Scientist: Which surface does this 77-residue minibinder cover on Ribosome assembly protein 3 from Rhizoctonia solani?

Target: MSTTRGRSKPSAPEEDPWYRDIDARIEQYIREDEEEQEKIRTNPQAAKKALVRLKQELNKYGNEQRFNYDDFATHTKDGKVRSEAEQDRFLVFCDQRLDYFQDELGDISTHNDSDLEGLGELIRMGIDNYRGKVTAATNRTSR

Starting binder: MTAEEIDRLIRIGRGASLQFAKFLANPGLSAEELKEVLAEVVYDERDDVDREEAALIAEFAYRAFVKREARAEGLIQ

Predicted starting complex, target first:
Amino acid sequence: MSTTRGRSKPSAPEEDPWYRDIDARIEQYIREDEEEQEKIRTNPQAAKKALVRLKQELNKYGNEQRFNYDDFATHTKDGKVRSEAEQDRFLVFCDQRLDYFQDELGDISTHNDSDLEGLGELIRMGIDNYRGKVTAATNRTSR
Amino acid sequence: MTAEEIDRLIRIGRGASLQFAKFLANPGLSAEELKEVLAEVVYDERDDVDREEAALIAEFAYRAFVKREARAEGLIQ
């Protein structure tokens, strides 16, 4: 063993600095996220940016789940067939992700601005459209 | 793994970290089972992550959830 090479880690085997760094970064991210949410509550321009981002995320999500394809629930994105249990689980999580979009939308003030209200309505309609497809697929797989 | 890669995985998991509360309100799944399910969901939802990244996103989302709960209860800040 060579102690002359400047090793200075007297830590226990499971004390990995990598893991401590990750926790600090998560804490910093949470604080930054809280600050952004406060800006959204108090600043119409921040609210607009948040609504634009949410719409983009919703559209990306719908495209990635292939909600416009009749086989989105029965086949994975790789084309493999889902079992009934896998389909049920997938559809439950689709509902939960749409609940996330609905909750995020509800947390963004439109500041009585008619353009922001219109954008919020478009997002709500998109969520409802995707929800309808998930519900229809759920009813088919429950048989 | 670089700081930028870590930060990316944390950001991707924001929605997942907020959803953990709904899962833990319904008893019956362990934290490890929830992380496995979440990793599958993340992988299925995105074209830009592989399975190893999805597993890390789920782990980081769980840690973020725990920290958000502790902050809400005033245990850390």

Colleague: A mostly helical face, with Ile22, Ile26, Tyr29 and Ile30 on one side, Phe93 and Tyr100 on the other, and charged residues around them. All structures and effects here are computed predictions, not measurements.

Scientist: Is predicted binding better after E45P, or not?

Colleague: It's far worse. Binder Glu45, ending helix 2, lies against target Tyr61 and pairs with Arg97. Proline removes the charge and may distort the backbone, but the mutant can't be placed reliably, so the cause is uncertain.

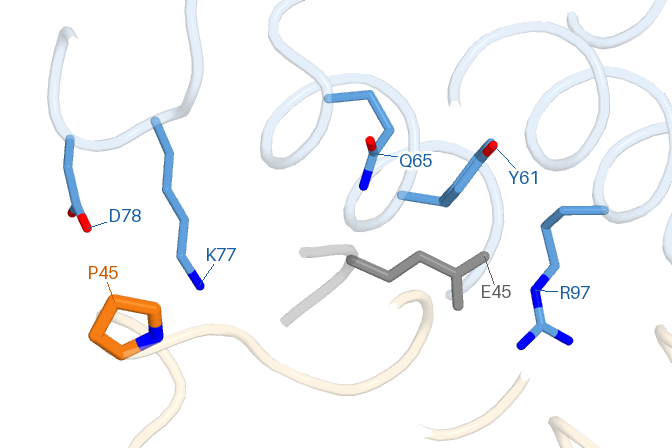
E45P overlaid on the starting pose near target Tyr61 and Arg97, with the old side chain gray, the new orange and target residues blue. The close-ups each come from a single predicted structure, whose polar contacts are dashed; some don't hold up in repeat predictions, and the text doesn't count them.

Scientist: Is the K67V mutant predicted to bind worse than the starting design?

Colleague: No, they're comparable. In binder helix 3, valine gives up lysine's salt bridge to target Glu27 but reaches Ile30, perhaps an even trade. Lysine stays.

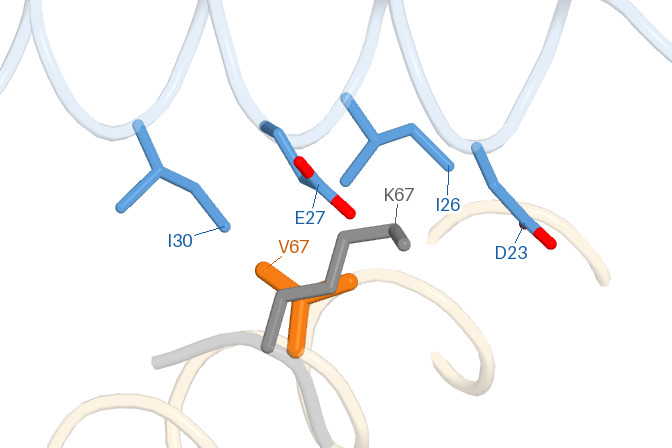
K67V beside target Ile26, Glu27 and Ile30.

Scientist: What do L34K and K67L do to predicted affinity?

Colleague: They raise it, giving a new lead. Binder position 34 has no lasting target contact either way. Leu67 trades the Glu27 bridge for a seat against target Ile26 and Ile30. Leucine may fit there better than valine, though neither mutation is isolated.

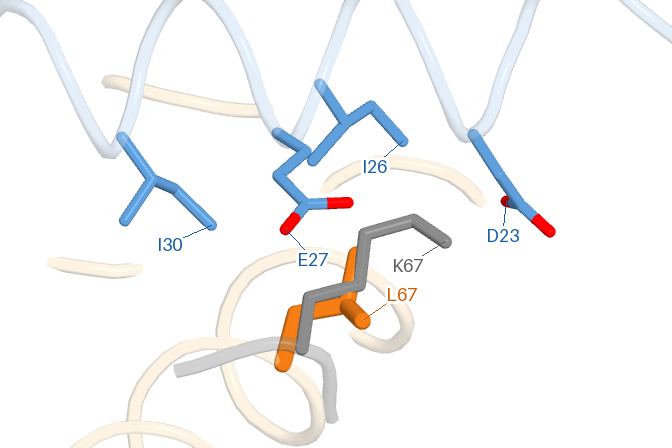
K67L beside target Ile26, Glu27 and Ile30.

Scientist: Is the mutant with M1R and R68E a stronger or weaker binder in the model?

Colleague: Neither, so the current lead stands. Binder residue 1 stays unengaged. Glu68 loses arginine's bridge to target Asp33 and only grazes Ile30, suggesting that bridge is dispensable.

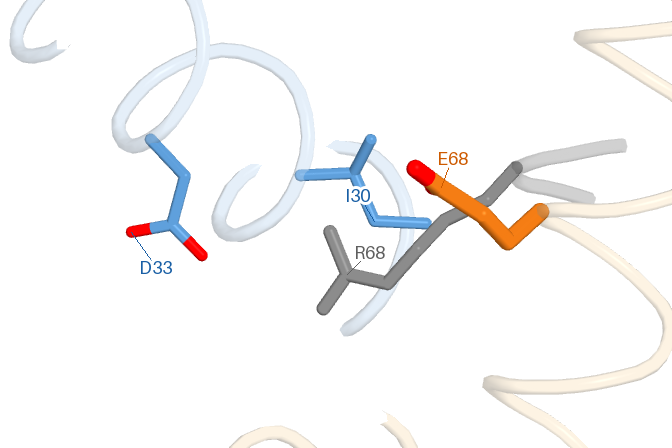
R68E near target Ile30 and Asp33.

Scientist: Should R63H with A64I count as a predicted downgrade?

Colleague: Yes, a downgrade. In binder helix 3, His63 reduces the salt bridge with target Asp23 to a hydrogen bond. Ile64 presses on the target's Ile26 and Ile30, which alanine only brushes, while binder Leu67 loses Ile26. Crowding may contribute.

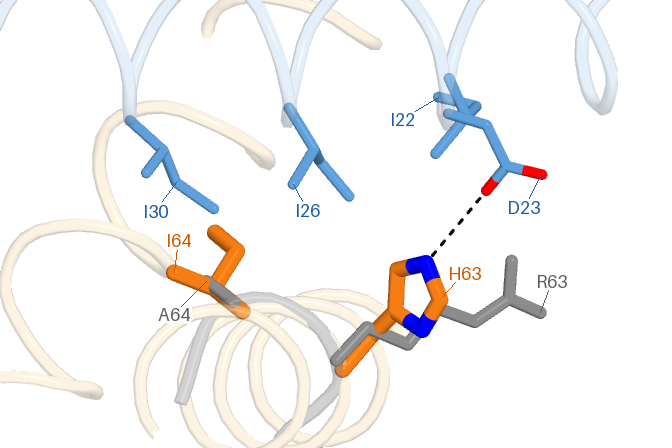
R63H and A64I near target Asp23, Ile26 and Ile30.

Scientist: True or false: D7Q, R14V and A64I would cost predicted binding.

Colleague: True, a great deal. Binder helix 1 loses salt bridges from position 7 to target Arg25 and from 14 to Asp33, and short Val14 scarcely reaches Tyr29. Ile64 again adds bulk against target Ile26. Any of these could be responsible.

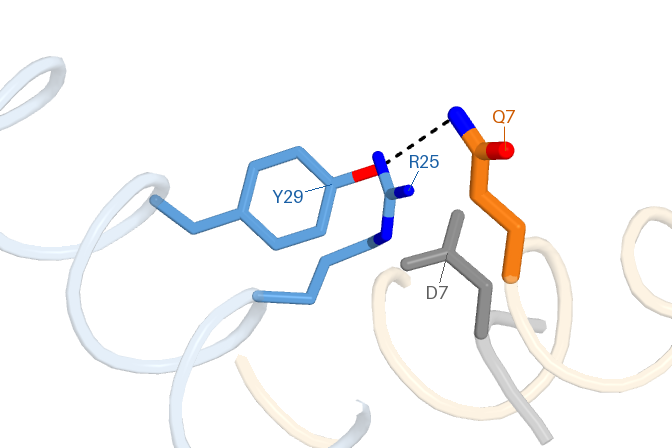
D7Q beside target Arg25 and Tyr29.

Scientist: Is modelled binding better after K22Y, E40W and R63S?

Colleague: Not better; unchanged, so none is kept. The binder loses salt bridges to target Asp99, Arg89 and Asp23, respectively. Possibly the new rings compensate: Tyr22 rests on Asp99 and hydrogen-bonds to Asp103, and Trp40 lies against Arg89.

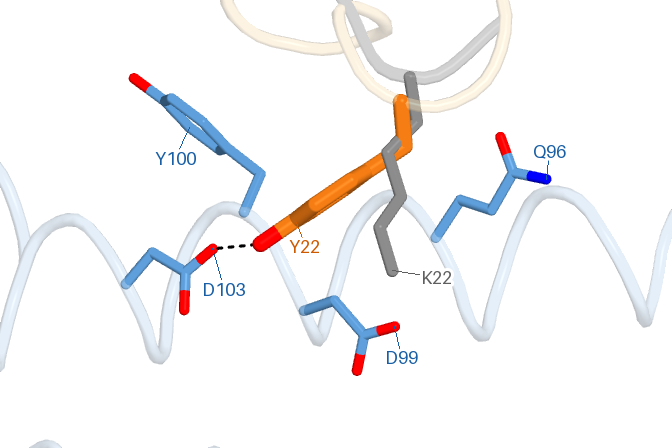
K22Y near target Asp99 and Asp103.

Scientist: Is the mutant with F23N, A64V and R68K predicted to bind worse than the current lead?

Colleague: Yes, worse. Binder Asn23 gives up phenylalanine's contact with target Phe93, Val64 adds bulk against Ile26, and Lys68 keeps Ile30 but loses Asp33. Lost aromatic packing and crowding are both plausible causes.

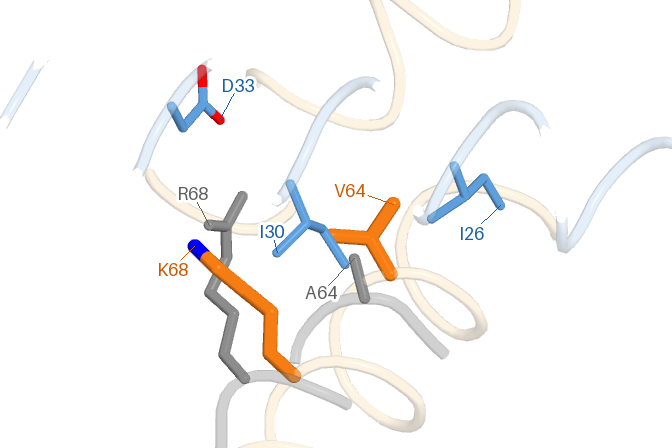
R68K and A64V near target Ile26, Ile30 and Asp33.

Scientist: What do Q19D and E40S do to computed affinity?

Colleague: They reduce it sharply. Binder Asp19 keeps glutamine's contacts with target Arg97 and Tyr100 and even gains a bridge to Arg97, while Ser40 lets go of Arg89. Shielding a new charge from water may cost more than the bridge repays, but the mutations aren't separated.

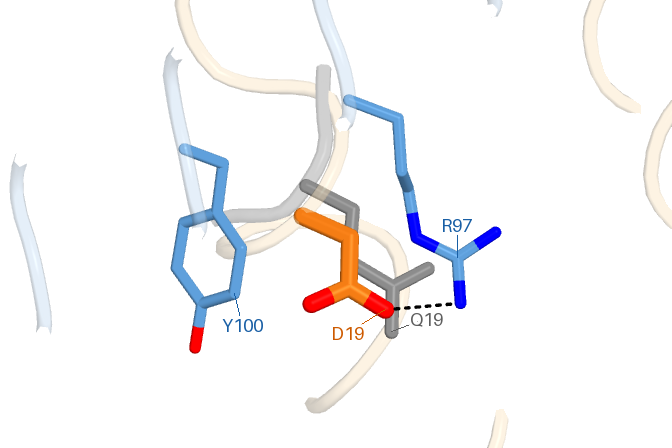
Q19D beside target Arg97 and Tyr100.

Scientist: Do M1D, I6W and L67H make a stronger or weaker predicted binder?

Colleague: Much weaker. Binder Asp1 makes no lasting contact. Trp6 spreads beyond isoleucine's partner, target Trp18, onto Pro17 and Arg25, and His67 brings a polar ring against Ile26 and Ile30. The binder shifts, perhaps to accommodate these rings.

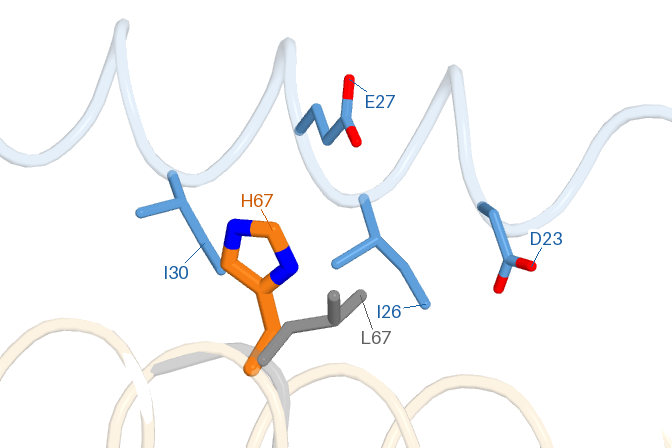
L67H near target Ile26, Glu27 and Ile30.

Scientist: Is R63V with R71A a predicted downgrade from the current lead?

Colleague: Yes. Binder Val63 still touches target Ile26 but loses Asp23, and Ala71 abandons bridges to Glu27 and Glu34. Since an earlier mutant tolerates losing the Asp23 bridge, position 71 may matter more.

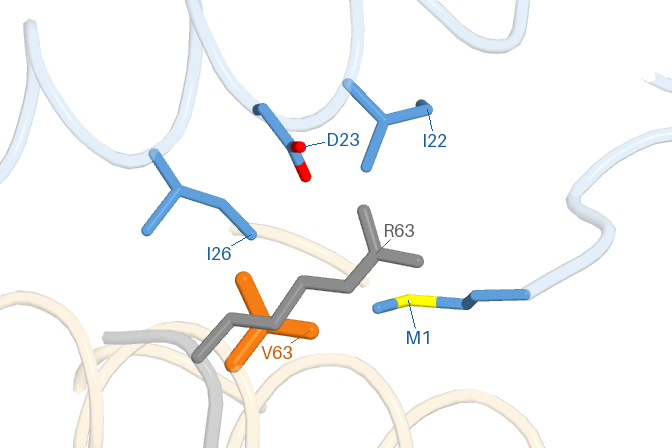
R63V near target Asp23 and Ile26.

Scientist: True or false: F20Y would cost some predicted binding.

Colleague: False; it gains, and becomes the current lead. Either ring in binder helix 1 sits against target Phe93 and Arg97. A hydroxyl may suit this partly polar spot, but the unchanged contacts don't explain the gain.

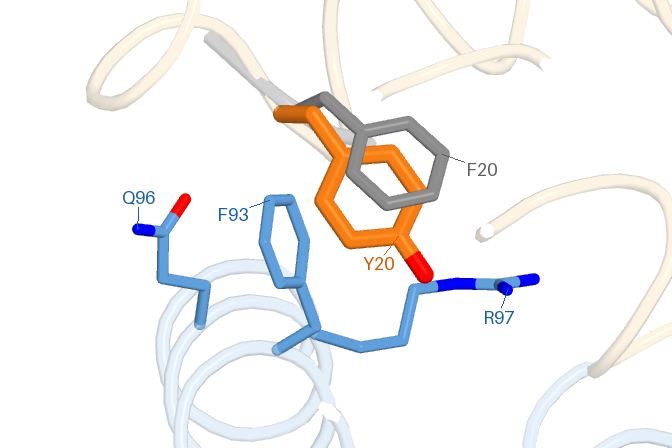
F20Y beside target Phe93 and Arg97.

Scientist: Is predicted binding better after I10E and R46K?

Colleague: No, it's worse. Binder Ile10 nestles among target Ile22, Arg25 and Tyr29; glutamate touches Ile26 and Tyr29 instead, bringing charge to a greasy patch that probably disfavors it. In the binder's loop, Lys46 also loses a backbone hydrogen bond to target Lys77.

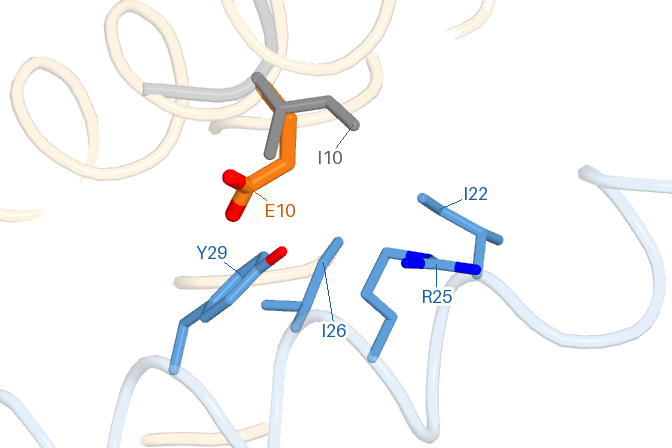
I10E among target Ile22, Arg25, Ile26 and Tyr29.

Scientist: Is the mutant with R11Q, R14Y and F23H expected to bind worse?

Colleague: No, better, and all three carry forward. Binder Gln11 retains target Tyr29, and His23 retains Phe93 and a backbone hydrogen bond with Gln96. Tyr14 swaps arginine's Asp33 salt bridge for a hydrogen bond and spreads across Tyr29, Ile30 and Asp33. That broader coverage could explain the gain, though it isn't isolated.

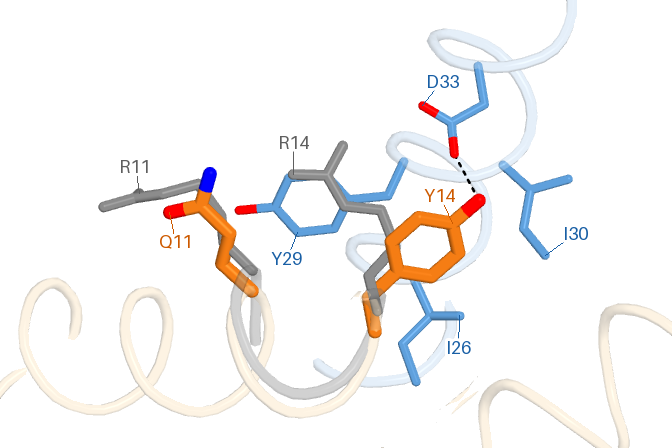
R14Y and R11Q near target Tyr29, Ile30 and Asp33.

Scientist: What do Y14F and F60L do to predicted affinity?

Colleague: They leave it about the same, so the current lead stays. Binder Phe14 covers the same residues without the hydrogen bond to target Asp33, hinting that the ring matters more than its hydroxyl. Leu60, like phenylalanine, touches target Ile22.

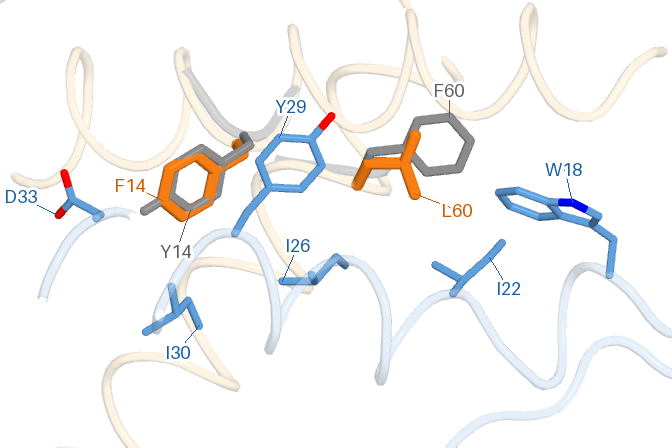
Y14F and F60L near target Ile22, Tyr29, Ile30 and Asp33.

Scientist: Do Y14M and K22I make a stronger or weaker binder in the model?

Colleague: Far weaker. Binder Met14 touches target Ile26, Tyr29 and Ile30 but leaves Asp33, while Ile22 loses lysine's bridge to target Asp99 with nothing in return. The binder shifts, and its Leu18 and Gln19 slip off target Tyr100. Either mutation might unseat helix 1.

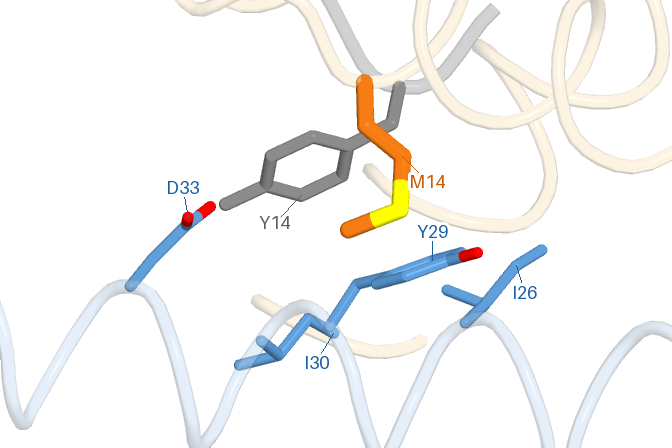
Y14M near target Ile26, Tyr29, Ile30 and Asp33.

Scientist: Should A64L be considered a predicted downgrade?

Colleague: Yes, a large one. Binder Ala64 already touches target Ile26. Leucine adds Ile30, but binder Leu67 loses target Asp23. The space probably suits only a small side chain, consistent with the earlier isoleucine and valine mutants.

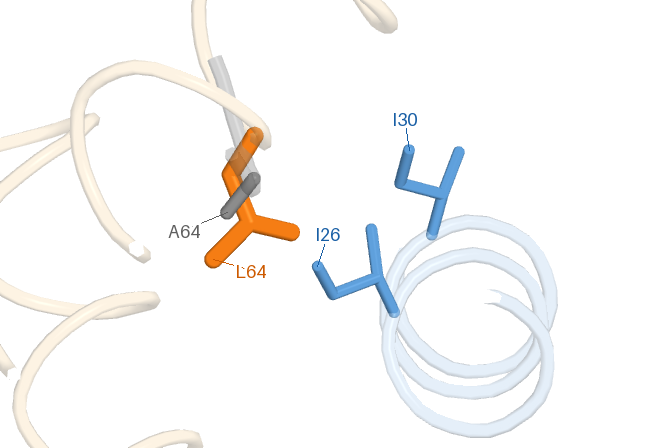
A64L against target Ile26 and Ile30.

Scientist: True or false: Q19D, D47G and A64F would cost predicted binding.

Colleague: True, heavily. Binder Asp19 bridges to target Arg97 but loses Tyr100, and Gly47 drops the loop's bridge to Lys77. Phe64 extends to target Tyr29 while binder Tyr14 loses Ile30, again suggesting crowding, though all three may contribute.

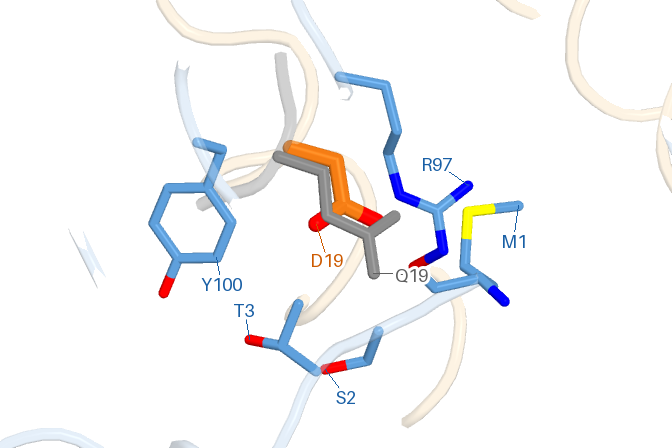
Q19D near target Arg97 and Tyr100.

Scientist: Which design is best overall?

Colleague: The one carrying R11Q, R14Y, F20Y, F23H, L34K and K67L. It is predicted to bind far better than the start, with a confidently modelled interface.

Final binder: MTAEEIDRLIQIGYGASLQYAKHLANPGLSAEEKKEVLAEVVYDERDDVDREEAALIAEFAYRAFVLREARAEGLIQ

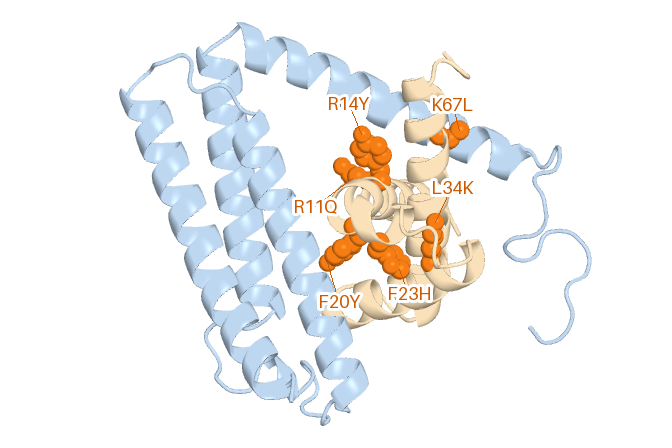
The final complex, with target pale blue, binder pale orange and mutated side chains as orange spheres.

Scientist: So what does this target want from a binder?

Colleague: The predictions favor close packing over the target's Ile22, Ile26, Tyr29 and Ile30, using binder Ile10, an aromatic ring at 14, leucine at 67 and small alanine at 64. Against target Phe93 and Arg97, they favor tyrosine at binder position 20, which also hydrogen-bonds to Arg97 in the final model, a ring at 23 and neutral glutamine at 19.

Around those patches, the favored design pairs binder Asp7, Glu45, Asp47 and Arg71 with target Arg25, Arg97, Lys77 and Glu34, respectively. Bridges from binder positions 22, 40, 63 and 68 look more replaceable.

The predictions argue most directly against proline at binder position 45 and bulk at 64. Acids at 10 or 19, tryptophan at 6 and histidine at 67 also look best avoided, although each appears only alongside other mutations.